# Designing a minibinder against bacterial peptide deformylase

The target is a bacterial peptide deformylase.

Target sequence: MGILKVARLGHPAIRAGALPVPDGWWKSPAARQFLLDMVDTMREYGGVGLAAPQVHQPVRVAVIEIEHNPRYPQAPPFPLTVLINPRIVWRSDETEENWEGCLSVPDLRGRVARASSVRIEAVDENGRTRACEASGFAARAFQHELDHLDGKVFLDRMDTPSSLTHLDEYYRFHCRDGGESES

Starting binder sequence: MNLTEREKKYVLRKIAQKIEEEGENASPEYLKYYEELKEAFEKGEEQAGLLMPQVFFLFFGKFPDFSDEALDR

Computed backbone of the complex, before any changes:
Amino acid sequence: MGILKVARLGHPAIRAGALPVPDGWWKSPAARQFLLDMVDTMREYGGVGLAAPQVHQPVRVAVIEIEHNPRYPQAPPFPLTVLINPRIVWRSDETEENWEGCLSVPDLRGRVARASSVRIEAVDENGRTRACEASGFAARAFQHELDHLDGKVFLDRMDTPSSLTHLDEYYRFHCRDGGESES
Amino acid sequence: MNLTEREKKYVLRKIAQKIEEEGENASPEYLKYYEELKEAFEKGEEQAGLLMPQVFFLFFGKFPDFSDEALDR
């Protein structure tokens, strides 16, 4: 049970591409402790998701949890979800553009278009194959985290860098616009 | 990261021991990763420095102990 160090863009783990974990990996005590530490780390930094490459372990593991957030009052919560060897099996043609930030790209926000809805298949922490459907903010979070497993960060998904914004400027000039209509 | 020949040998020995302990229950994916790491070490490519910690983590959940005491065992 510990807070893991977060890798920043430029560290090889971020761009490496994550290895699938072998069948049964989740049964080991070390794997189970790692999953707990990822969840603790995500929560410590107030994140809605965390991918294993972001903690220096480029393996295909991610966690997502969306608690109520006053800045996104219309976003439904999404329960703690462990994603082992996940893949997007479907995404909507419809997209939405919205702000994203990343612990591995500190102090920056940018606008990114994502599919408005996705279906994800993954193995859960008990080794069971599960399907997750998500829309809106949750769909954005899933796509963001799964990109990390392919060595991609949100900067790679921006059409242009013109929306890149330092965090203080984001809060001063942009978060009010986004906080009422982020979908 | 550059690995010494001693470190490469140690890593492969530890992984081979782990595979032997699992016997016929070893997942084919673990065996595939072991072979890929062996090949990367043989080629001496930069890729090996990234792959080794990934594969070792999957087997052991940690980075290898490269202290002289550990390597001597």

All structures here are computed, and the effect of each substitution is inferred from a model's assessment of the interface rather than measured.

## 1. p.Met52Gly

The binder substitution p.Met52Gly is expected to reduce affinity sharply relative to the template, the best design so far, which here is the starting sequence. Position 52 lies in helix 3, and neither residue keeps steady contact with the target. However, nearby binder Gln54 loses its hydrogen bond to the backbone of target Gly17. Glycine favors helices poorly and may loosen this one.

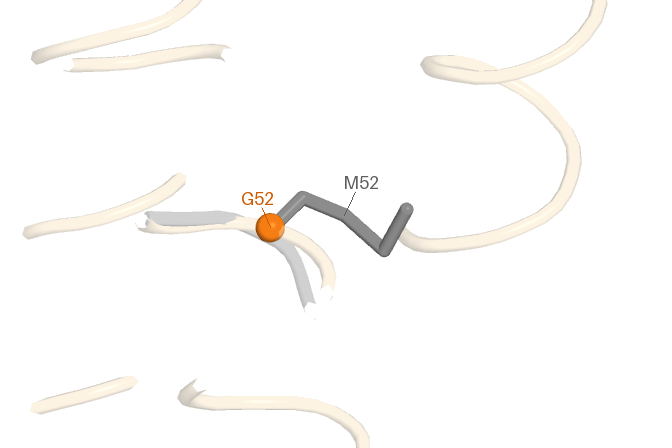
Close-up of p.Met52Gly, with no target residue near enough to draw; in these views the old side chain is gray, the new one orange and target residues blue. Only one of the repeated predictions is pictured each time, with dashes for its possible hydrogen bonds; a bond that most other predictions lack is treated as absent in the text.

## 2. p.Ser27Thr + p.Phe60Gln

A large drop in affinity is expected from p.Ser27Thr + p.Phe60Gln. In the template, loop residue Ser27 grazes target Pro22 and Asp23, while Phe60 in helix 3 grazes target Ala30. The model cannot place the mutant reliably. Branching at position 27 or losing the ring at 60 could be responsible.

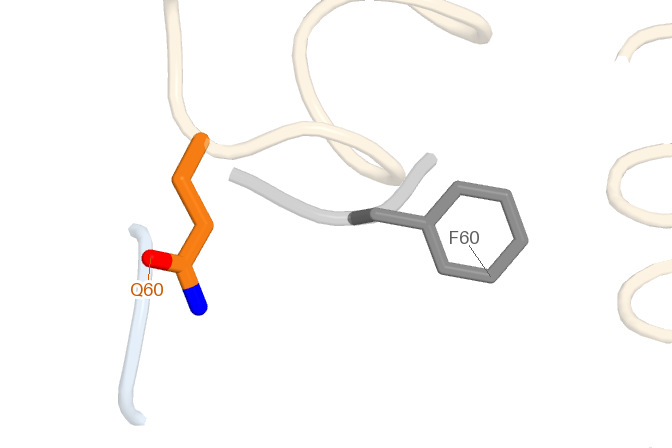
p.Phe60Gln overlaid on the template's pose, with no target residue near enough to draw.

## 3. p.Tyr30Phe + p.Ala70Glu

With p.Tyr30Phe + p.Ala70Glu, affinity is expected to stay about the same, and the template is retained. In helix 2, Phe30 rests against target Pro22 as tyrosine does, suggesting that the hydroxyl is dispensable. Position 70 in helix 4 has no lasting target contact either way. Binder Leu58 gains contact with target Trp25, without evident benefit.

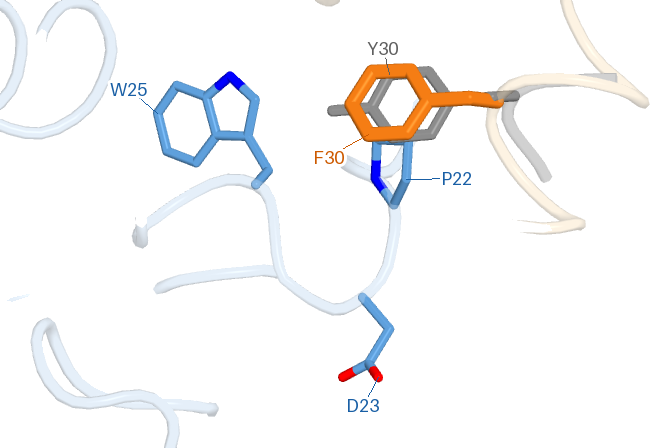
p.Tyr30Phe with target Pro22, Asp23 and Trp25.

## 4. p.Ser27Lys + p.Tyr33Met

The mutant p.Ser27Lys + p.Tyr33Met is expected to have much lower affinity. The template's Tyr33, in helix 2, lies against target Leu19 and Pro22 and hydrogen-bonds to the backbone of target Pro20. Methionine has neither the ring nor the hydroxyl, a plausible reason why no dependable complex emerges. The long lysine at position 27, beside target Pro22 and Asp23, may also contribute.

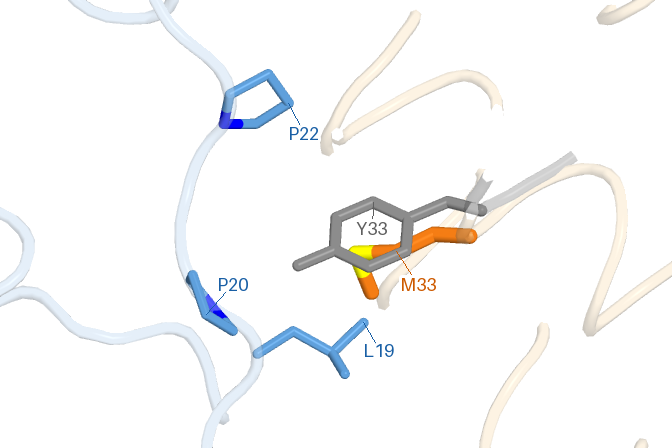
p.Tyr33Met overlaid on the template's pose, with target Leu19, Pro20 and Pro22.

## 5. p.Gln54Asn + p.Leu58Asn

Together, p.Gln54Asn + p.Leu58Asn are expected to reduce affinity greatly. Both sit in helix 3. Gln54 hydrogen-bonds to the backbone of target Gly17 and Pro58 and leans on target Leu19 and Pro58. Binder Leu58 covers target Leu19, Val21, Pro22 and Val59. The mutant's position on the target is uncertain. Asparagine may be too short at 54 and too polar at 58, but the effects cannot be separated.

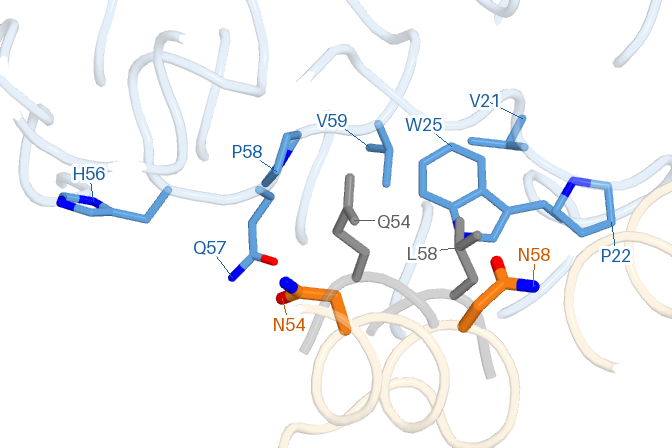
p.Gln54Asn + p.Leu58Asn overlaid on the template's pose, with target Val21, Pro22, Trp25, His56, Gln57, Pro58 and Val59.

## 6. p.Gly61Ile

Introducing p.Gly61Ile is expected to cut affinity steeply. Gly61, in the loop after helix 3, only brushes target Ala30, yet the mutant has no reliable binding mode. Glycine allows tight turns and close approaches, so a bulky, branched side chain may distort the loop or crowd the target.

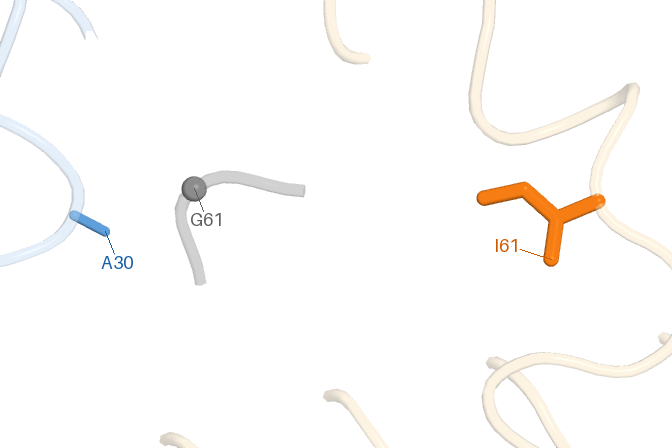
p.Gly61Ile overlaid on the template's pose, with target Ala30.

## 7. p.Phe57Ser

For p.Phe57Ser, the expectation is a severe reduction in affinity. Binder Phe57 extends from helix 3 onto target Phe34, Gln57 and Val59. With serine, the model finds no convincing placement. A small polar group probably cannot cover this largely hydrophobic patch, and as a lone substitution it gives direct evidence that the position matters.

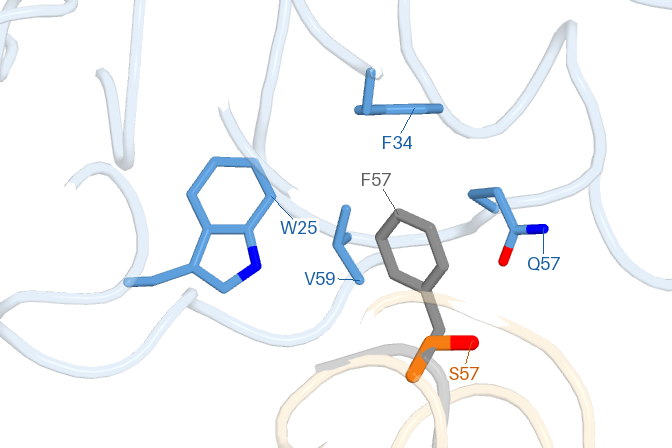
p.Phe57Ser overlaid on the template's pose, with target Trp25, Phe34, Gln57 and Val59.

## 8. p.Asn2Lys + p.Phe66Leu

Affinity is expected to fall heavily with p.Asn2Lys + p.Phe66Leu. Neither loop residue touches the target consistently in the template, and the mutant cannot be placed with confidence. The contacts do not explain this result, though Phe66 might support the binder's own fold.

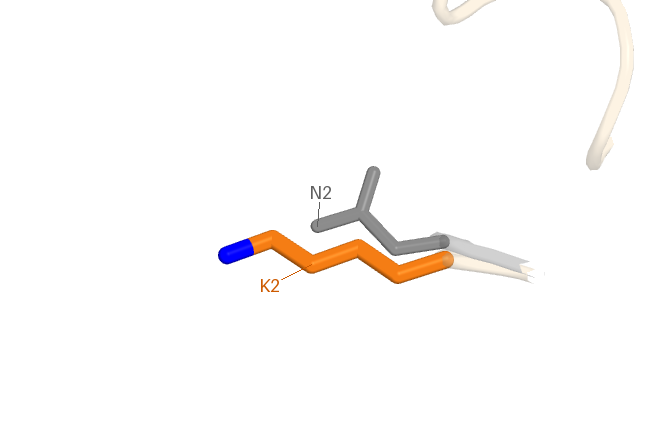
p.Asn2Lys overlaid on the template's pose, with no target residue near enough to draw.

## 9. p.Glu29Lys

The charge reversal p.Glu29Lys is expected to reduce affinity drastically. Glu29, in helix 2, sits against target Pro22 and hydrogen-bonds to the backbone of target Asp23. The lysine mutant has no well-defined complex. A carboxylate can accept a hydrogen bond from a backbone amide, whereas lysine's side chain cannot, and a positive charge may be unsuited to this site.

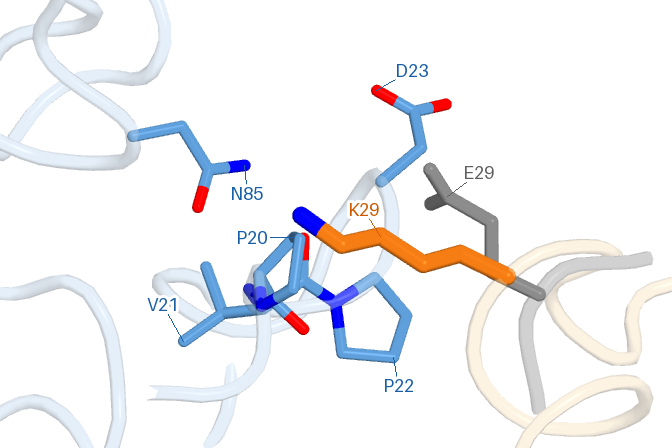
p.Glu29Lys overlaid on the template's pose, with target Pro20, Val21, Pro22, Asp23 and Asn85.

## 10. p.Tyr30Leu + p.Lys32Glu

Combining p.Tyr30Leu + p.Lys32Glu in helix 2 is expected to lower affinity by a wide margin. In the template, Tyr30 meets target Pro22, while Lys32 has no persistent target contact. The mutant's placement is unresolved. Aromatic rings stack well on proline, and phenylalanine is tolerated here, so leucine may be a poor replacement. The charge reversal at 32 could also be at fault.

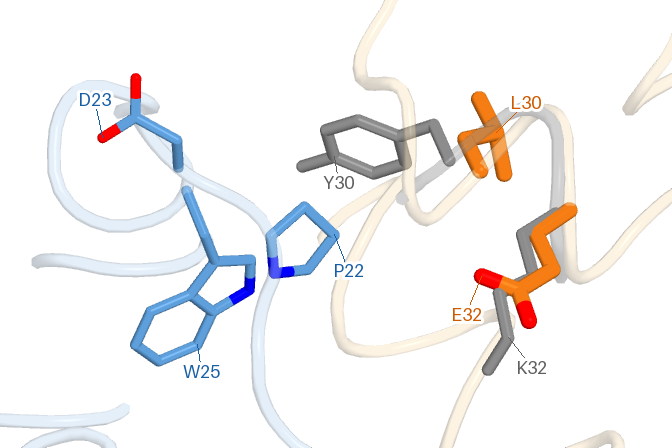
p.Tyr30Leu + p.Lys32Glu overlaid on the template's pose, with target Pro22, Asp23 and Trp25.

## 11. p.Glu29Asp

Little change in affinity is expected from p.Glu29Asp, so the template stays. The shorter Asp29 still contacts target Pro22 but loses the hydrogen bond to the backbone of target Asp23. That bond therefore seems dispensable, and its loss alone is unlikely to explain the lysine result. Negative charge, or simply avoiding a long positive side chain, may matter more.

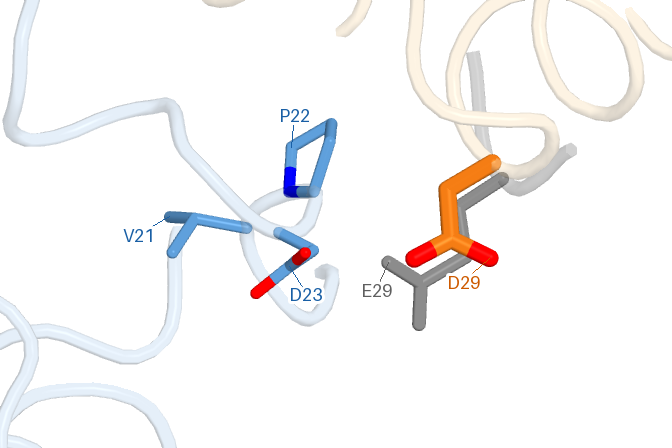
p.Glu29Asp with target Val21, Pro22 and Asp23.

## 12. p.Phe63Gln

The substitution p.Phe63Gln is expected to enhance affinity, and this mutant becomes the template. Phe63, in the loop after helix 3, has no steady target contact, whereas Gln63 hydrogen-bonds to target Gln57. Glutamine's amide can both donate and accept hydrogen bonds, which suits a glutamine partner. The gain probably comes from this polar link beside the patch covered by binder Phe57.

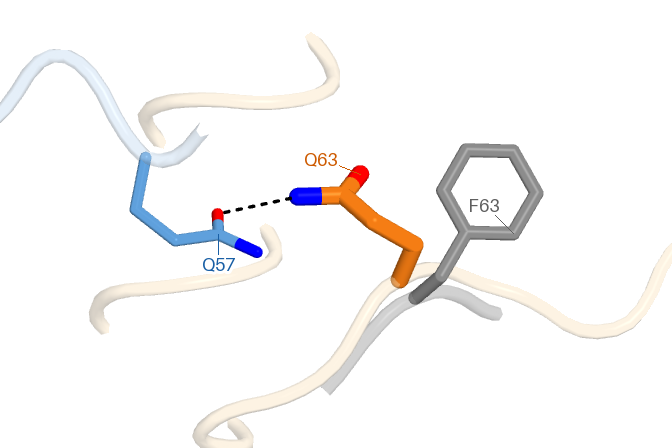
p.Phe63Gln with target Gln57.

## 13. p.Tyr30Met + p.Val55Ala

Against the new template, p.Tyr30Met + p.Val55Ala is expected to reduce affinity substantially. Met30 still reaches target Pro22, and Ala55 in helix 3 skims target Leu19 as valine does. Elsewhere, binder Tyr33 loses contact with target Pro22, and binder Glu29 loses its bond to the backbone of target Asp23. Removing the ring at 30 may shift helix 2, consistent with the leucine and phenylalanine mutants, or the smaller residue at 55 may loosen the binder's packing.

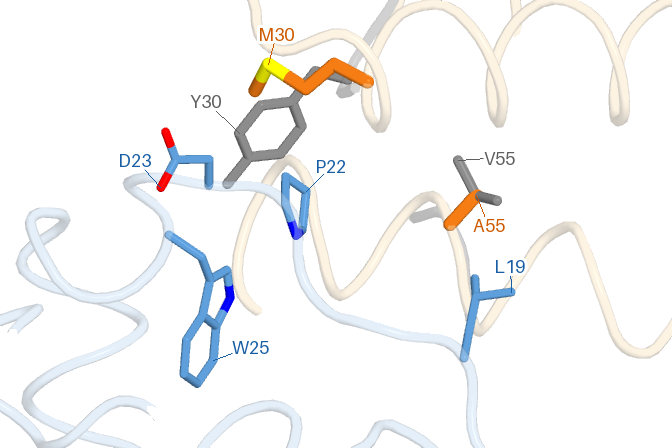
p.Tyr30Met + p.Val55Ala with target Leu19, Pro22, Asp23 and Trp25.

## 14. p.Ile15Leu + p.Leu50Ile

Enhanced affinity is expected for p.Ile15Leu + p.Leu50Ile, and both substitutions join Gln63 in the template. Position 15 in helix 1 makes no stable target contact with either residue. In helix 3, Ile50 lies against target Ala16 just as leucine does. The contacts leave the gain unexplained. Altered branching might improve the fit within the binder or against the target, but neither substitution can be credited alone.

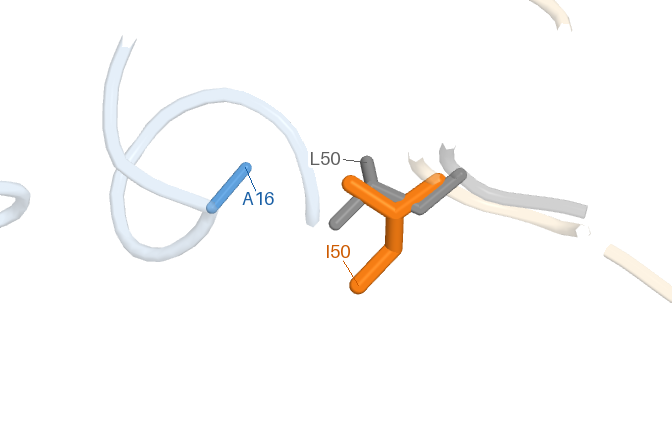
p.Leu50Ile with target Ala16.

## 15. p.Glu20Lys + p.Arg73Gln

The pair p.Glu20Lys + p.Arg73Gln is expected to leave affinity essentially unchanged and is not carried forward. Binder position 20, in helix 1, and position 73, at the C-terminus, form no lasting target contacts before or after. This probably explains why their charge changes are tolerated.

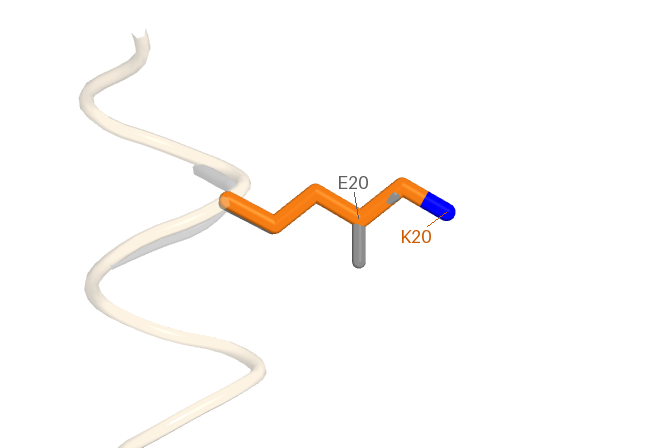
p.Glu20Lys, with no target residue near enough to draw.

## Final design

The best design is mutant 14, carrying p.Ile15Leu + p.Leu50Ile + p.Phe63Gln. Its interface is modelled with confidence, and it is expected to have higher affinity than the starting binder.

Final binder sequence: MNLTEREKKYVLRKLAQKIEEEGENASPEYLKYYEELKEAFEKGEEQAGILMPQVFFLFFGKQPDFSDEALDR

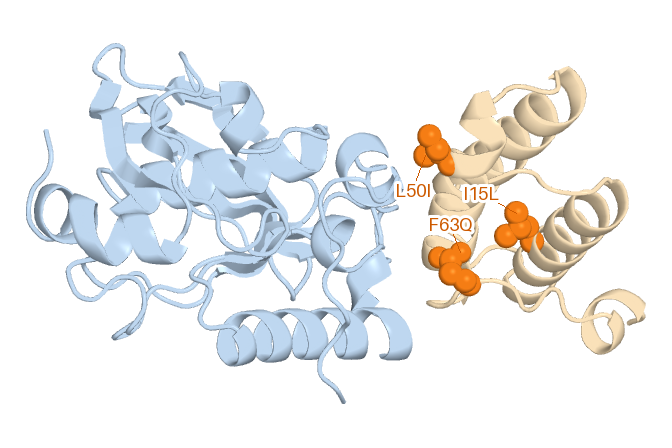
The final complex, with the target pale blue, the binder pale orange and side chains that differ from the start as orange spheres.

## What the target wants from a binder

The predictions favor hydrophobic coverage of the target's Leu19–Pro22 loop and the neighboring Trp25, Phe34 and Val59, edged by hydrogen bonds. Binder helix 3 supplies a large nonpolar side chain, Phe57, alongside aliphatic Ile50, Leu51 and Leu58. Its Gln54 reaches the backbone of target Gly17 and Pro58.

In binder helix 2, the predictions favor an acidic residue at 29, an aromatic ring at 30 against target Pro22, and tyrosine at 33 for both packing and a backbone hydrogen bond. The evidence for positions 30, 33, 54 and 58 comes from paired substitutions and is less certain. In the loop after helix 3, glutamine at 63 is favored as a partner for target Gln57, and the Leu15 and Ile50 pair is worth keeping.

The substitutions to avoid most clearly are lysine at binder position 29, glycine at 52, serine at 57 and bulky isoleucine at 61. Positions 52 and 61 show that a residue with little or no target contact can still matter greatly to predicted affinity.